# Reading an antibody interface on an N-acetyltransferase domain

An arginine on one helix of the target, an N-acetyltransferase domain-containing protein from Hyphomicrobiales, sits against the light chain of an antibody Fv. The heavy chain reaches across neighbouring strands to another helix. All structures and binding outcomes here come from computation, not measurement.

Target sequence: MERLTVTAPASFDDCLEAAAPSRFIRQAQILMRLKSDTLAIREGDALLAVAYLWPHSDSERELCLALRPAARPHLVALCRFAHLTLSRLAHAGITVSARISPGHRAGERMARLVGMSPDPSSSGLWMIKGIVDDASGRTAVRRRSEQGGSARGGPEPRIAAHRE

Starting design: VH: EVQLVESGGGLVQPGGSLRLSCAASGFTILFYAIHWVRQAPGKGLEWVASINELYGVTYYADSVKGRFTISADTSKNTAYLQMNSLRAEDTAVYYCARPLTPSTGSGLGYWGQGTLVTVSS VL: DIQMTQSPSSLSASVGDRVTITCRASQSIYNFLAWYQQKPGKAPKLLIYSASTLQSGVPSRFSGSRSGTDFTLTISSLQPEDFATYYCQQYDSSPLTFGQGTKVEIK

Here is the predicted structure of the unmutated complex.
């Protein structure tokens, strides 16, 4: 049965399992786990993914996703969960960004399924913009407060298309 | 200013029910895990339950699983602990607490004052 | 579940003493350990997180360290306001677990 289980925080063992190991990667992983909101996503006992929401500001998050090969048969369920979660963040006024290698068709398709759009200011940058009400009660898309549209100095996140 | 205020404690008979509230201000509970931690008289700290409302995730200690339910109402910025089938060993001061940062990996930086629950026949 | 074994259960010390409290995790928790101070009738107060990072406003006489699964809280020169109960807590994974506490008493 396709029921995903989510744990928050992701244990650090799960963070390491989902990522390629190295000494320098480990230090970055500790910082990612310490600073980010983290999720481990499973089906049964199988670790499918670890997700990081890195806080660039009170209203901006960067999504970093480490997918395991076991996630492949569950991608629709993962995208459904991500879409719901990103929509909740957007309705709370939070802009979420992700970096996806240009030409990575599977990653780009997943980004569209979860409600993200490519940002014209930077190649490979995808966003779902936060929604804020103005003084008249009209709904508006939150604009970024910093000018720059490039990566903001967190870990270098990528949504990887993992193959077995 | 971040604040957490517990309420709803009191005296209850074994088998009874209470609902505790944790009213938050200075932050939105949508983005932070909210934890209930209890302390029986003269004893140490025991984690009871956690909710991360953003992801729809709840956790319970084995000692309360099936009897307690944690929930949140983001429109009221309040977390709740529904306690059913109470036992004498549930007698404790109940605190709600929030991590230092939005990260689920930081220590519990903010605590309420606690509310006393006494389960006595 | 991760058990946190804290020692000693209590100690008596004089103002100016160096005090060391230890906590052992039953499995690796990396750096995801916090220390709390609690005075009677009050909520716990976060002292240290990430094993060794001092929380804002905590005096520099407090320090934390890690060696494998062994964690240490040190008070370099005990002050009258430091008489309290101290707890460690792991936050690597749920369920979150506390040590049983160490009561630091006068003499």
């Amino acid at each position: 049965m396709e029921r995903l289980t989510v744990t928050a925080p992701a244990s650090f063992d799960d963070c390491l399992e989902a990522a390629a190991p190295s000494r320098f990667i480990r230090q970055a992983q500790i910082l990612m786990r310490l600073k980010s909101d983290t999720l481990a996503i499973r089906e049964g006992d199988a670790l499918l993914a670890v997700a990081y929401l890195w806080p660039h500001s009170d209203s901006e998050r960067e999504l970093c996703l480490a997918l395991r090969p076991a996630a492949r048969p569950h991608l629709v369920a993962l995208c459904r969960f991500a879409h719901l979660t990103l929509s909740r963040l957007a309705h709370a006024g939070i802009t979420v960004s992700a970096r996806i290698s240009p030409g990575h068709r599977a990653g780009e398709r997943m980004a569209r399924l979860v409600g993200m759009s490519p940002d014209p200011s930077s190649s490979g940058l995808w966003m779902i913009k936060g929604i804020v009400d103005d003084a008249s009660g009209r709904t508006a898309v939150r604009r970024r407060s910093e000018q720059g549209g490039s990566a903001r100095g967190g870990p270098e996140p990528r949504i990887a298309a993992h193959r077995e | 200013e971040v604040q957490l205020v517990e309420s709803g404690g009191g005296l209850v008979q074994p088998g009874g029910s209470l609902r505790l509230s944790c009213a938050a201000s200075g932050f939105t509970i949508l983005f932070y895990a909210i934890h209930w931690v209890r302390q029986a008289p003269g004893k140490g700290l025991e984690w009871v339950a956690s909710i991360n409302e953003l992801y729809g995730v709840t956790y319970y200690a084995d000692s309360v699983k099936g009897r307690f339910t944690i929930s949140a109402d983001t429109s009221k910025n309040t977390a709740y602990l529904q306690m059913n089938s109470l036992r004498a060993e549930d007698t404790a001061v109940y605190y709600c607490a929030r991590p230092l940062t939005p990260s689920t990996g930081s220590g519990l930086g903010y605590w309420g004052q606690g509310t006393l629950v006494t389960v006595s026949s | 579940d991760i058990q946190m074994t804290q020692s000693p259960s209590s100690l008596s010390a004089s103002v100016g003493d160096r005090v060391t409290i230890t906590c052992r995790a039953s499995q690796s928790i990396y750096n995801f350990l916090a220390w709390y101070q609690q005075k009677p009738g009050k909520a716990p107060k976060l002292l240290i997180y990430s094993a060794s990072t001092l929380q804002s406003g905590v005096p520099s006489r407090f320090s934390g360290s890690r060696s494998g699964t062994d964690f240490t809280l040190t008070i370099s020169s005990l002050q009258p306001e430091d008489f309290a109960t101290y707890y460690c807590q792991q936050y690597d994974s749920s369920p979150l677990t506390f040590g049983q506490g160490t009561k630091v008493e006068i003499k």

Binder residues are marked HC (heavy chain) or LC (light chain), and unmarked residues are the target's. Numbering runs sequentially along each chain.

## HC S103D

HC Ser103, in CDR-H3, hydrogen-bonds to the Leu34 backbone. Relative to the starting design, is this variant predicted to bind more tightly or more loosely?

Result: Neither; predicted affinity is about the same. Aspartate gives up the bond but packs on Lys35, perhaps an even trade. The starting design stays.

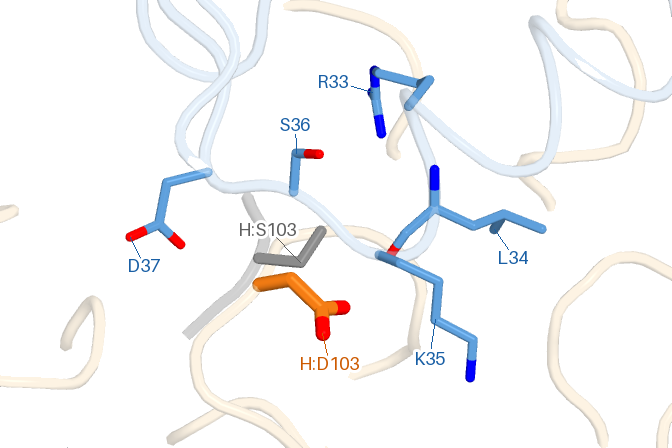
HC S103D near Leu34 and Lys35, with the old side chain gray, the new one orange and target residues blue. Only one of the repeated predictions is pictured each time, with dashes for its possible hydrogen bonds; a bond that most other predictions lack is treated as absent in the text.

## LC D92W

LC Asp92, in CDR-L3, packs on Ser11, hydrogen-bonds to the Phe12 backbone, and holds Arg33 by a salt bridge and a backbone hydrogen bond. Would this variant be expected to bind better or worse than the best design so far?

Result: Far worse, with no reliable modelled pose. Tryptophan probably brings too much bulk and lacks the carboxylate that suits this spot.

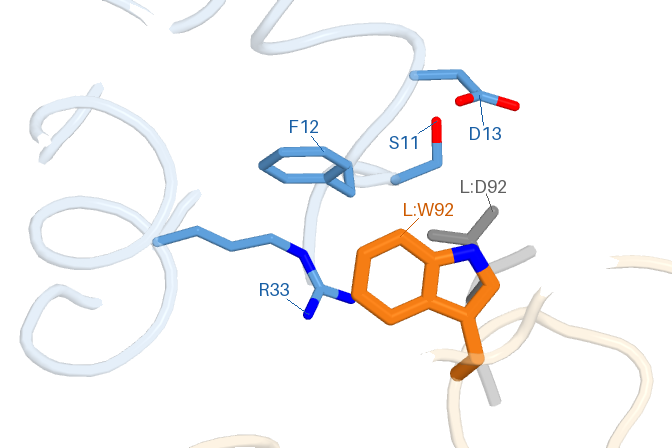
LC D92W beside Ser11, Phe12 and Arg33.

## HC E53F/LC D92R

HC Glu53, in CDR-H2, makes a salt bridge and a backbone hydrogen bond with Arg88, much as LC Asp92 does with Arg33. Does predicted binding get worse or better?

Result: Far worse, most likely, and the placement is uncertain. Both salt bridges become impossible, and LC Arg92 may repel Arg33. Neither replacement can be blamed alone.

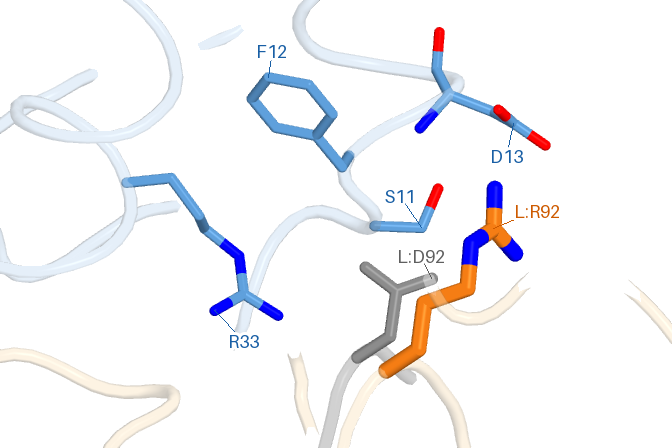
LC D92R near Phe12 and Arg33, overlaid on the earlier pose.

## HC Y55R/LC Y30W

HC Tyr55, in CDR-H2, hydrogen-bonds to Asp37 and packs on Leu39, Leu53 and Thr85. LC Tyr30, in CDR-L1, lies against Phe12 and Leu16 and hydrogen-bonds to Asp13. Would these replacements change predicted binding?

Result: Yes, it is much weaker, and no trustworthy pose emerges. Arginine may sit poorly among leucines, or tryptophan may crowd the helix.

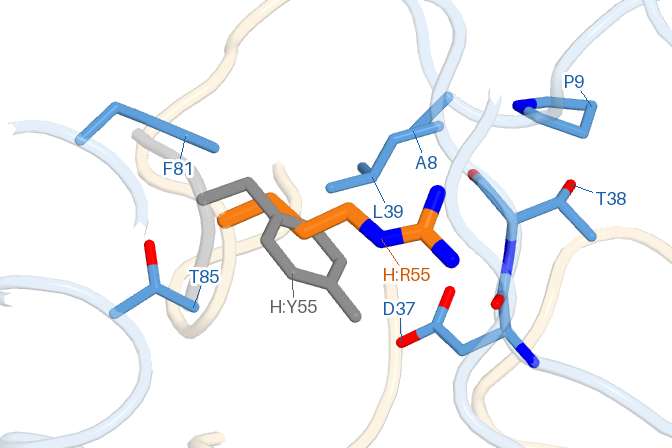
HC Y55R near Asp37, Leu39 and Thr85, overlaid on the earlier pose.

## HC G105H/LC F32Y

HC Gly105, in CDR-H3, grazes Arg33. LC Phe32, in CDR-L1, packs on Phe12, Arg33 and Leu34. Does this pair compromise modelled recognition?

Result: No, it is essentially unaffected. Both new residues hydrogen-bond to Arg33, and histidine also bonds to Thr38. However, the pose shifts and LC Tyr30 leaves Asp13 and Leu16, possibly cancelling the gains. Neither replacement is kept.

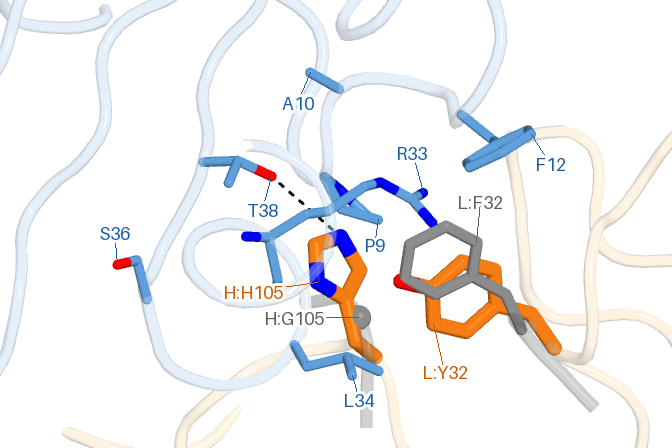
HC G105H/LC F32Y around Pro9, Arg33 and Thr38.

## HC E53P/LC F32Y

Consider replacing HC Glu53, the partner of Arg88, together with LC Phe32, which rests on Phe12, Arg33 and Leu34. Does this raise, lower or preserve predicted binding?

Result: It lowers it. Proline only brushes Arg88, and tyrosine loses Leu34. The missing bonds to Arg88 are a plausible cause, though the effects are not separated.

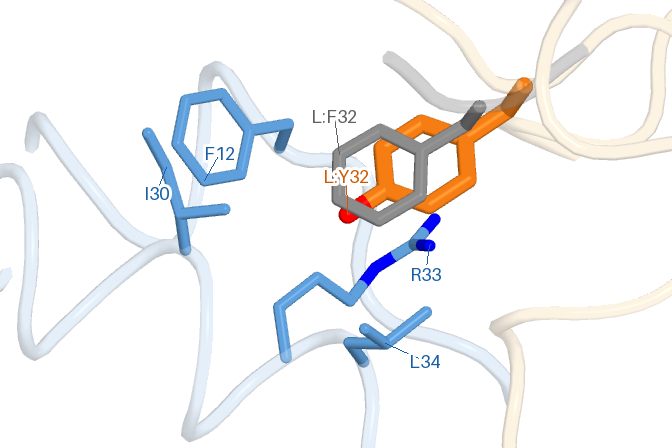
LC F32Y beside Phe12, Arg33 and Leu34.

## HC Y55G/HC S103E

HC Tyr55 covers the strand residues Asp37, Leu39 and Leu53, while HC Ser103 bonds to the Leu34 backbone. Is this variant predicted to be a tighter or a looser binder?

Result: Much looser, without a dependable pose. Aspartate is tolerated at HC 103, so suspicion falls on glycine leaving a hydrophobic patch bare, although the longer glutamate may contribute.

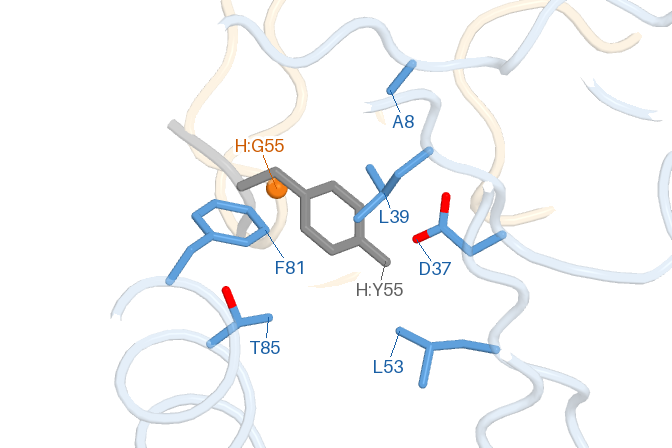
HC Y55G near Asp37, Leu39 and Leu53, overlaid on the earlier pose.

## HC S103D/LC Y30R

HC Ser103 bonds to the Leu34 backbone, and LC Tyr30 contacts Phe12, Asp13 and Leu16. Should this variant bind better or worse in the model?

Result: Far worse, with no convincing placement. HC S103D alone is neutral, which implicates LC Y30R. Arginine could pair with Asp13 but probably cannot replace the ring's packing.

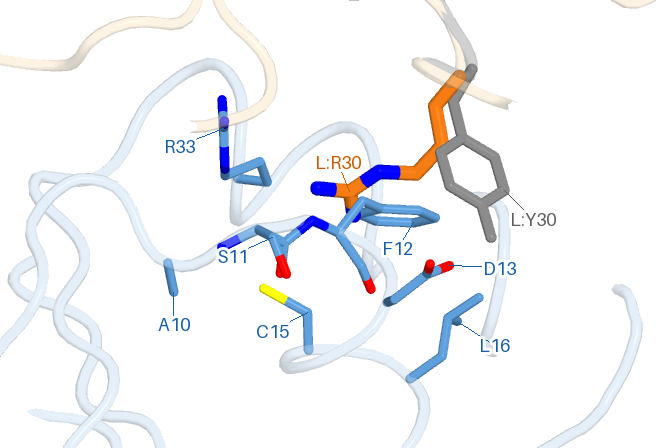
LC Y30R near Phe12, Asp13 and Leu16, overlaid on the earlier pose.

## HC N52D/HC T104I

HC Asn52, in CDR-H2, skims Ala8. HC Thr104, in CDR-H3, packs on the same loop at Ala8 and Pro9. Does expected binding get worse or better?

Result: Far worse, most likely; the complex cannot be modelled with confidence. These modest contacts do not explain so large a drop or show which replacement causes it.

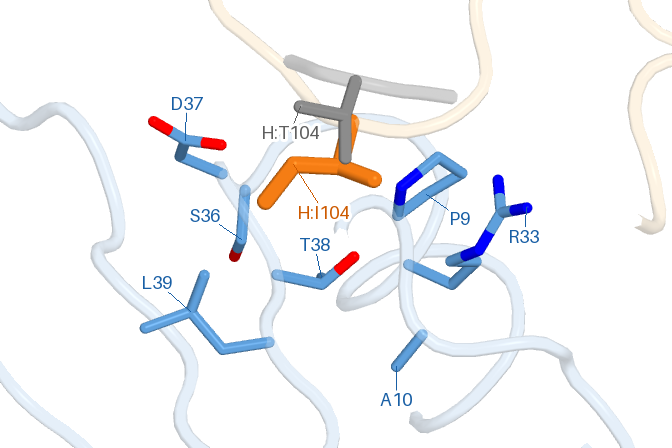
HC T104I near Pro9 and Thr38, overlaid on the earlier pose.

## HC P102W

HC Pro102, in CDR-H3, makes only glancing contact with Asp37. Would this variant be predicted to bind any differently from the best design so far?

Result: Yes, more strongly. Tryptophan reaches Arg61, although HC Tyr59 loses Thr7. A broad aromatic ring suits an arginine side chain, which probably explains the gain. This becomes the best design so far.

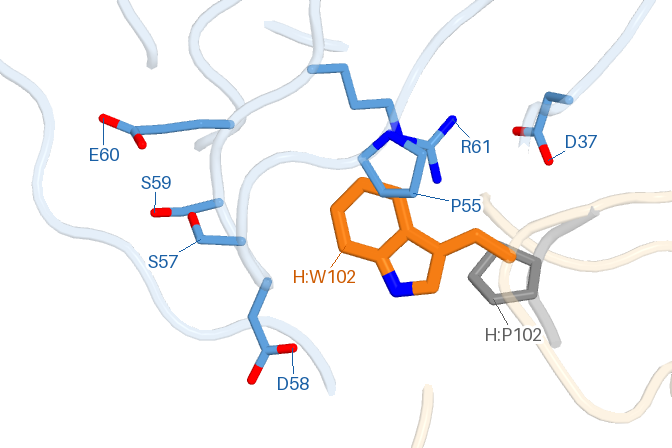
HC P102W near Asp37 and Arg61.

## HC G105A/LC Y30V

The backbone of HC Gly105 now hydrogen-bonds to Arg33, and LC Tyr30 still contacts Phe12, Asp13 and Leu16. Does this pair compromise predicted recognition?

Result: Yes, it is weaker. Alanine loses the Arg33 bond. Valine packs on Phe12 and Ile30 but seems too short for Asp13 and Leu16. Either loss could matter.

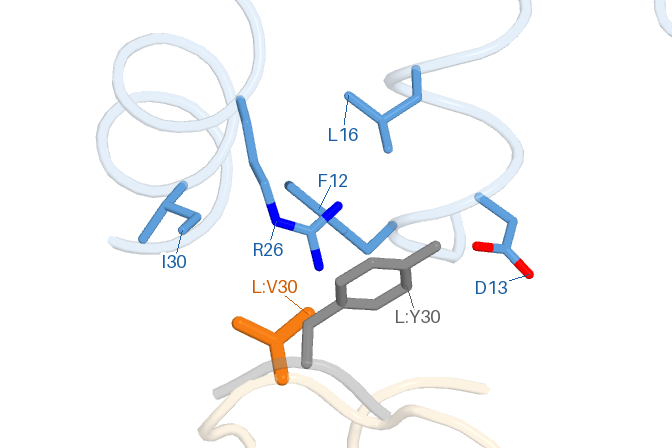
LC Y30V among Phe12, Asp13, Leu16 and Ile30.

## HC S103R/LC F32Y

Consider replacing HC Ser103, now bonded to the Leu34 and Ser36 backbones, and LC Phe32, packed on Phe12, Arg33 and Leu34. Is computed binding raised, lowered or preserved?

Result: It is lowered sharply. Arginine makes only faint contacts, tyrosine retains just Arg33, and the pose shifts, parting HC Glu53 from Arg88. A long cation may fit badly beside Lys35, but tyrosine could share the blame.

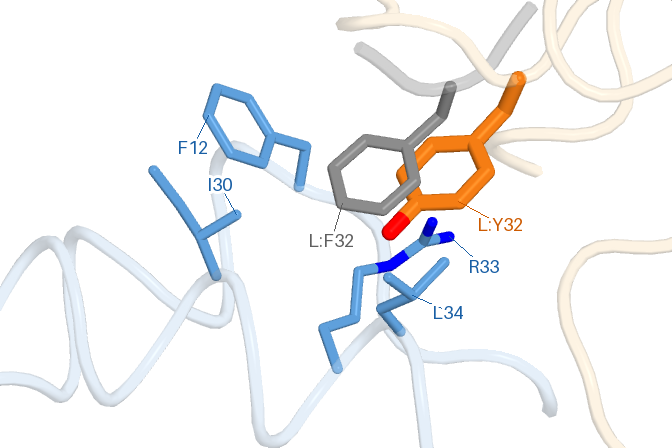
LC F32Y with Phe12, Ile30, Arg33 and Leu34.

## HC T28N/HC F31L

In CDR-H1, HC Thr28 has no consistent target contact, while HC Phe31 packs on Leu89, Ala92 and Ile94. Is this variant modelled as a tighter or a looser binder?

Result: Tighter. Leucine keeps only Ile94, and asparagine grazes Ala92. Elsewhere, HC Leu30 gains Arg88 and HC Thr104 bonds to Thr38, while HC Leu54 loses a backbone bond to Arg88. The loops may settle better, but the contacts give no clear explanation. Both replacements carry forward.

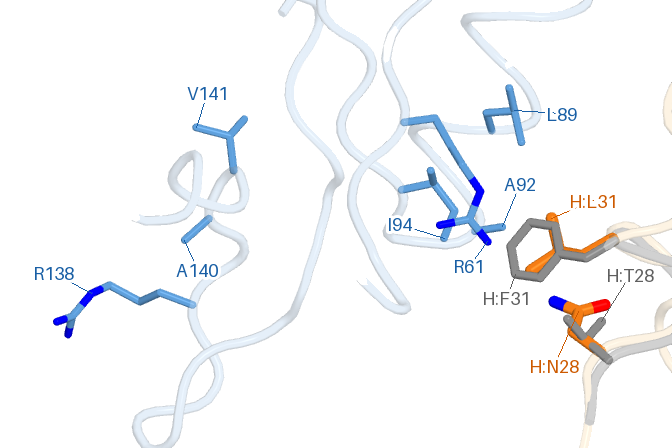
HC T28N/HC F31L near Leu89, Ala92 and Ile94.

## HC Y55F/LC Y91L

HC Tyr55 now packs on Ala8, Leu39, Phe81 and Thr85 and hydrogen-bonds to Asp37. LC Tyr91, in CDR-L3, bonds to Arg33 through its backbone. Would this variant be expected to bind better or worse than the best design so far?

Result: Better, and both replacements are kept. Phenylalanine gives up the Asp37 bond and trades Phe81 for Leu53, while leucine preserves the backbone bond. As the pose shifts, LC Ser50 meets Leu34 and HC Ser103 regains the Ser36 backbone, though HC Thr104 releases Thr38. The ring apparently matters more than its hydroxyl, but the credit cannot be divided.

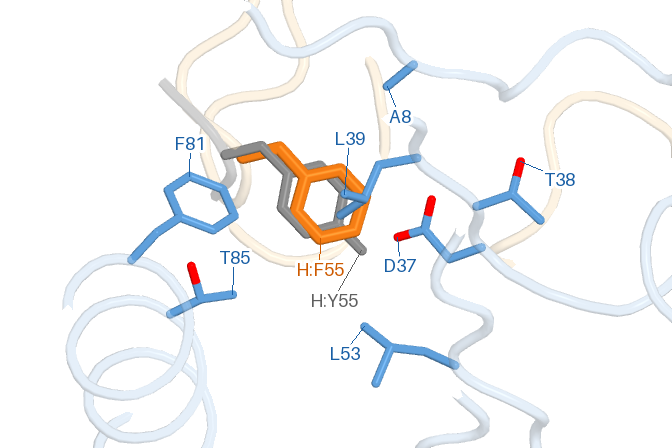
HC Y55F among Asp37, Leu39, Leu53 and Thr85.

## HC T104Q

HC Thr104 now only skims Pro9. Does predicted binding get worse or better with glutamine?

Result: Most likely neither. Glutamine packs on Pro9, but that contact seems to add little. Threonine stays.

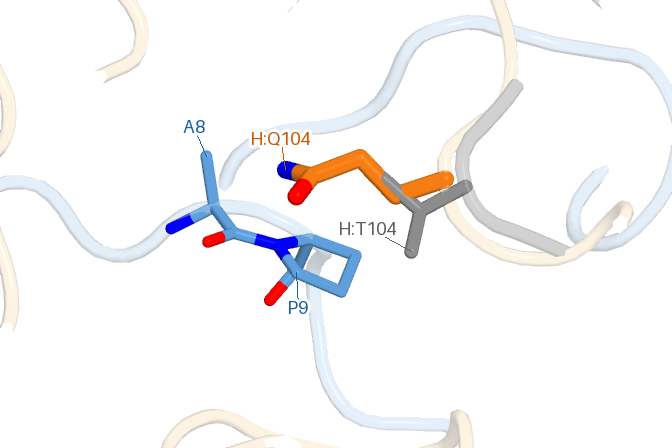
HC T104Q beside Ala8 and Pro9.

## HC V57N/LC D92Y

HC Val57, in CDR-H2, packs on Val6. LC Asp92 packs on Ser11 and hydrogen-bonds with the Phe12 backbone and Arg33. Would this pair change predicted binding?

Result: Yes, it is far weaker. Asparagine adds a bond to the Val6 backbone, but tyrosine only packs on Phe12, and contacts with Asp13, Ser36 and Leu53 are lost elsewhere. Losing the aspartate's hydrogen bonds is the likelier cause, consistent with the other replacements at LC 92.

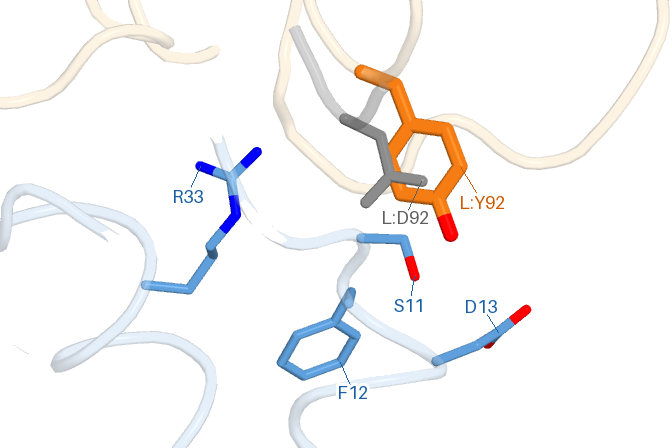
LC D92Y beside Ser11, Phe12 and Arg33.

## What the predictions favor

The best design overall carries HC T28N/F31L/Y55F/P102W and LC Y91L. Its interface is modelled confidently, and it is predicted to bind far better than the starting design.

Final design: VH: EVQLVESGGGLVQPGGSLRLSCAASGFNILLYAIHWVRQAPGKGLEWVASINELFGVTYYADSVKGRFTISADTSKNTAYLQMNSLRAEDTAVYYCARPLTWSTGSGLGYWGQGTLVTVSS VL: DIQMTQSPSSLSASVGDRVTITCRASQSIYNFLAWYQQKPGKAPKLLIYSASTLQSGVPSRFSGSRSGTDFTLTISSLQPEDFATYYCQQLDSSPLTFGQGTKVEIK

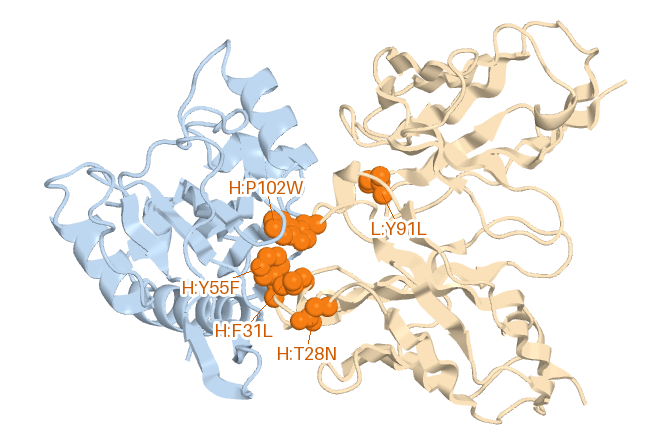
The final complex, with the target pale blue, the binder pale orange and changed side chains as orange spheres.

The predictions favor acidic residues facing the two helical arginines: LC Asp92 by Phe12 and Arg33, and HC Glu53 at Arg88. They also favor aromatic rings, with HC Phe55 over Leu39 and Leu53, HC Trp102 against Arg61, and LC Tyr30 and LC Phe32 around Phe12. A small polar residue suits HC 103, beside the backbone of Leu34 and Ser36. Leucine is accommodated at HC 31 and LC 91, although each is tested only in a pair.

Avoid large side chains at LC 92, arginine in place of the interface rings, and long charged residues at HC 103. Most of these warnings rest on paired replacements. Extra hydrogen bonds do not guarantee better predicted binding, especially when they cost established contacts.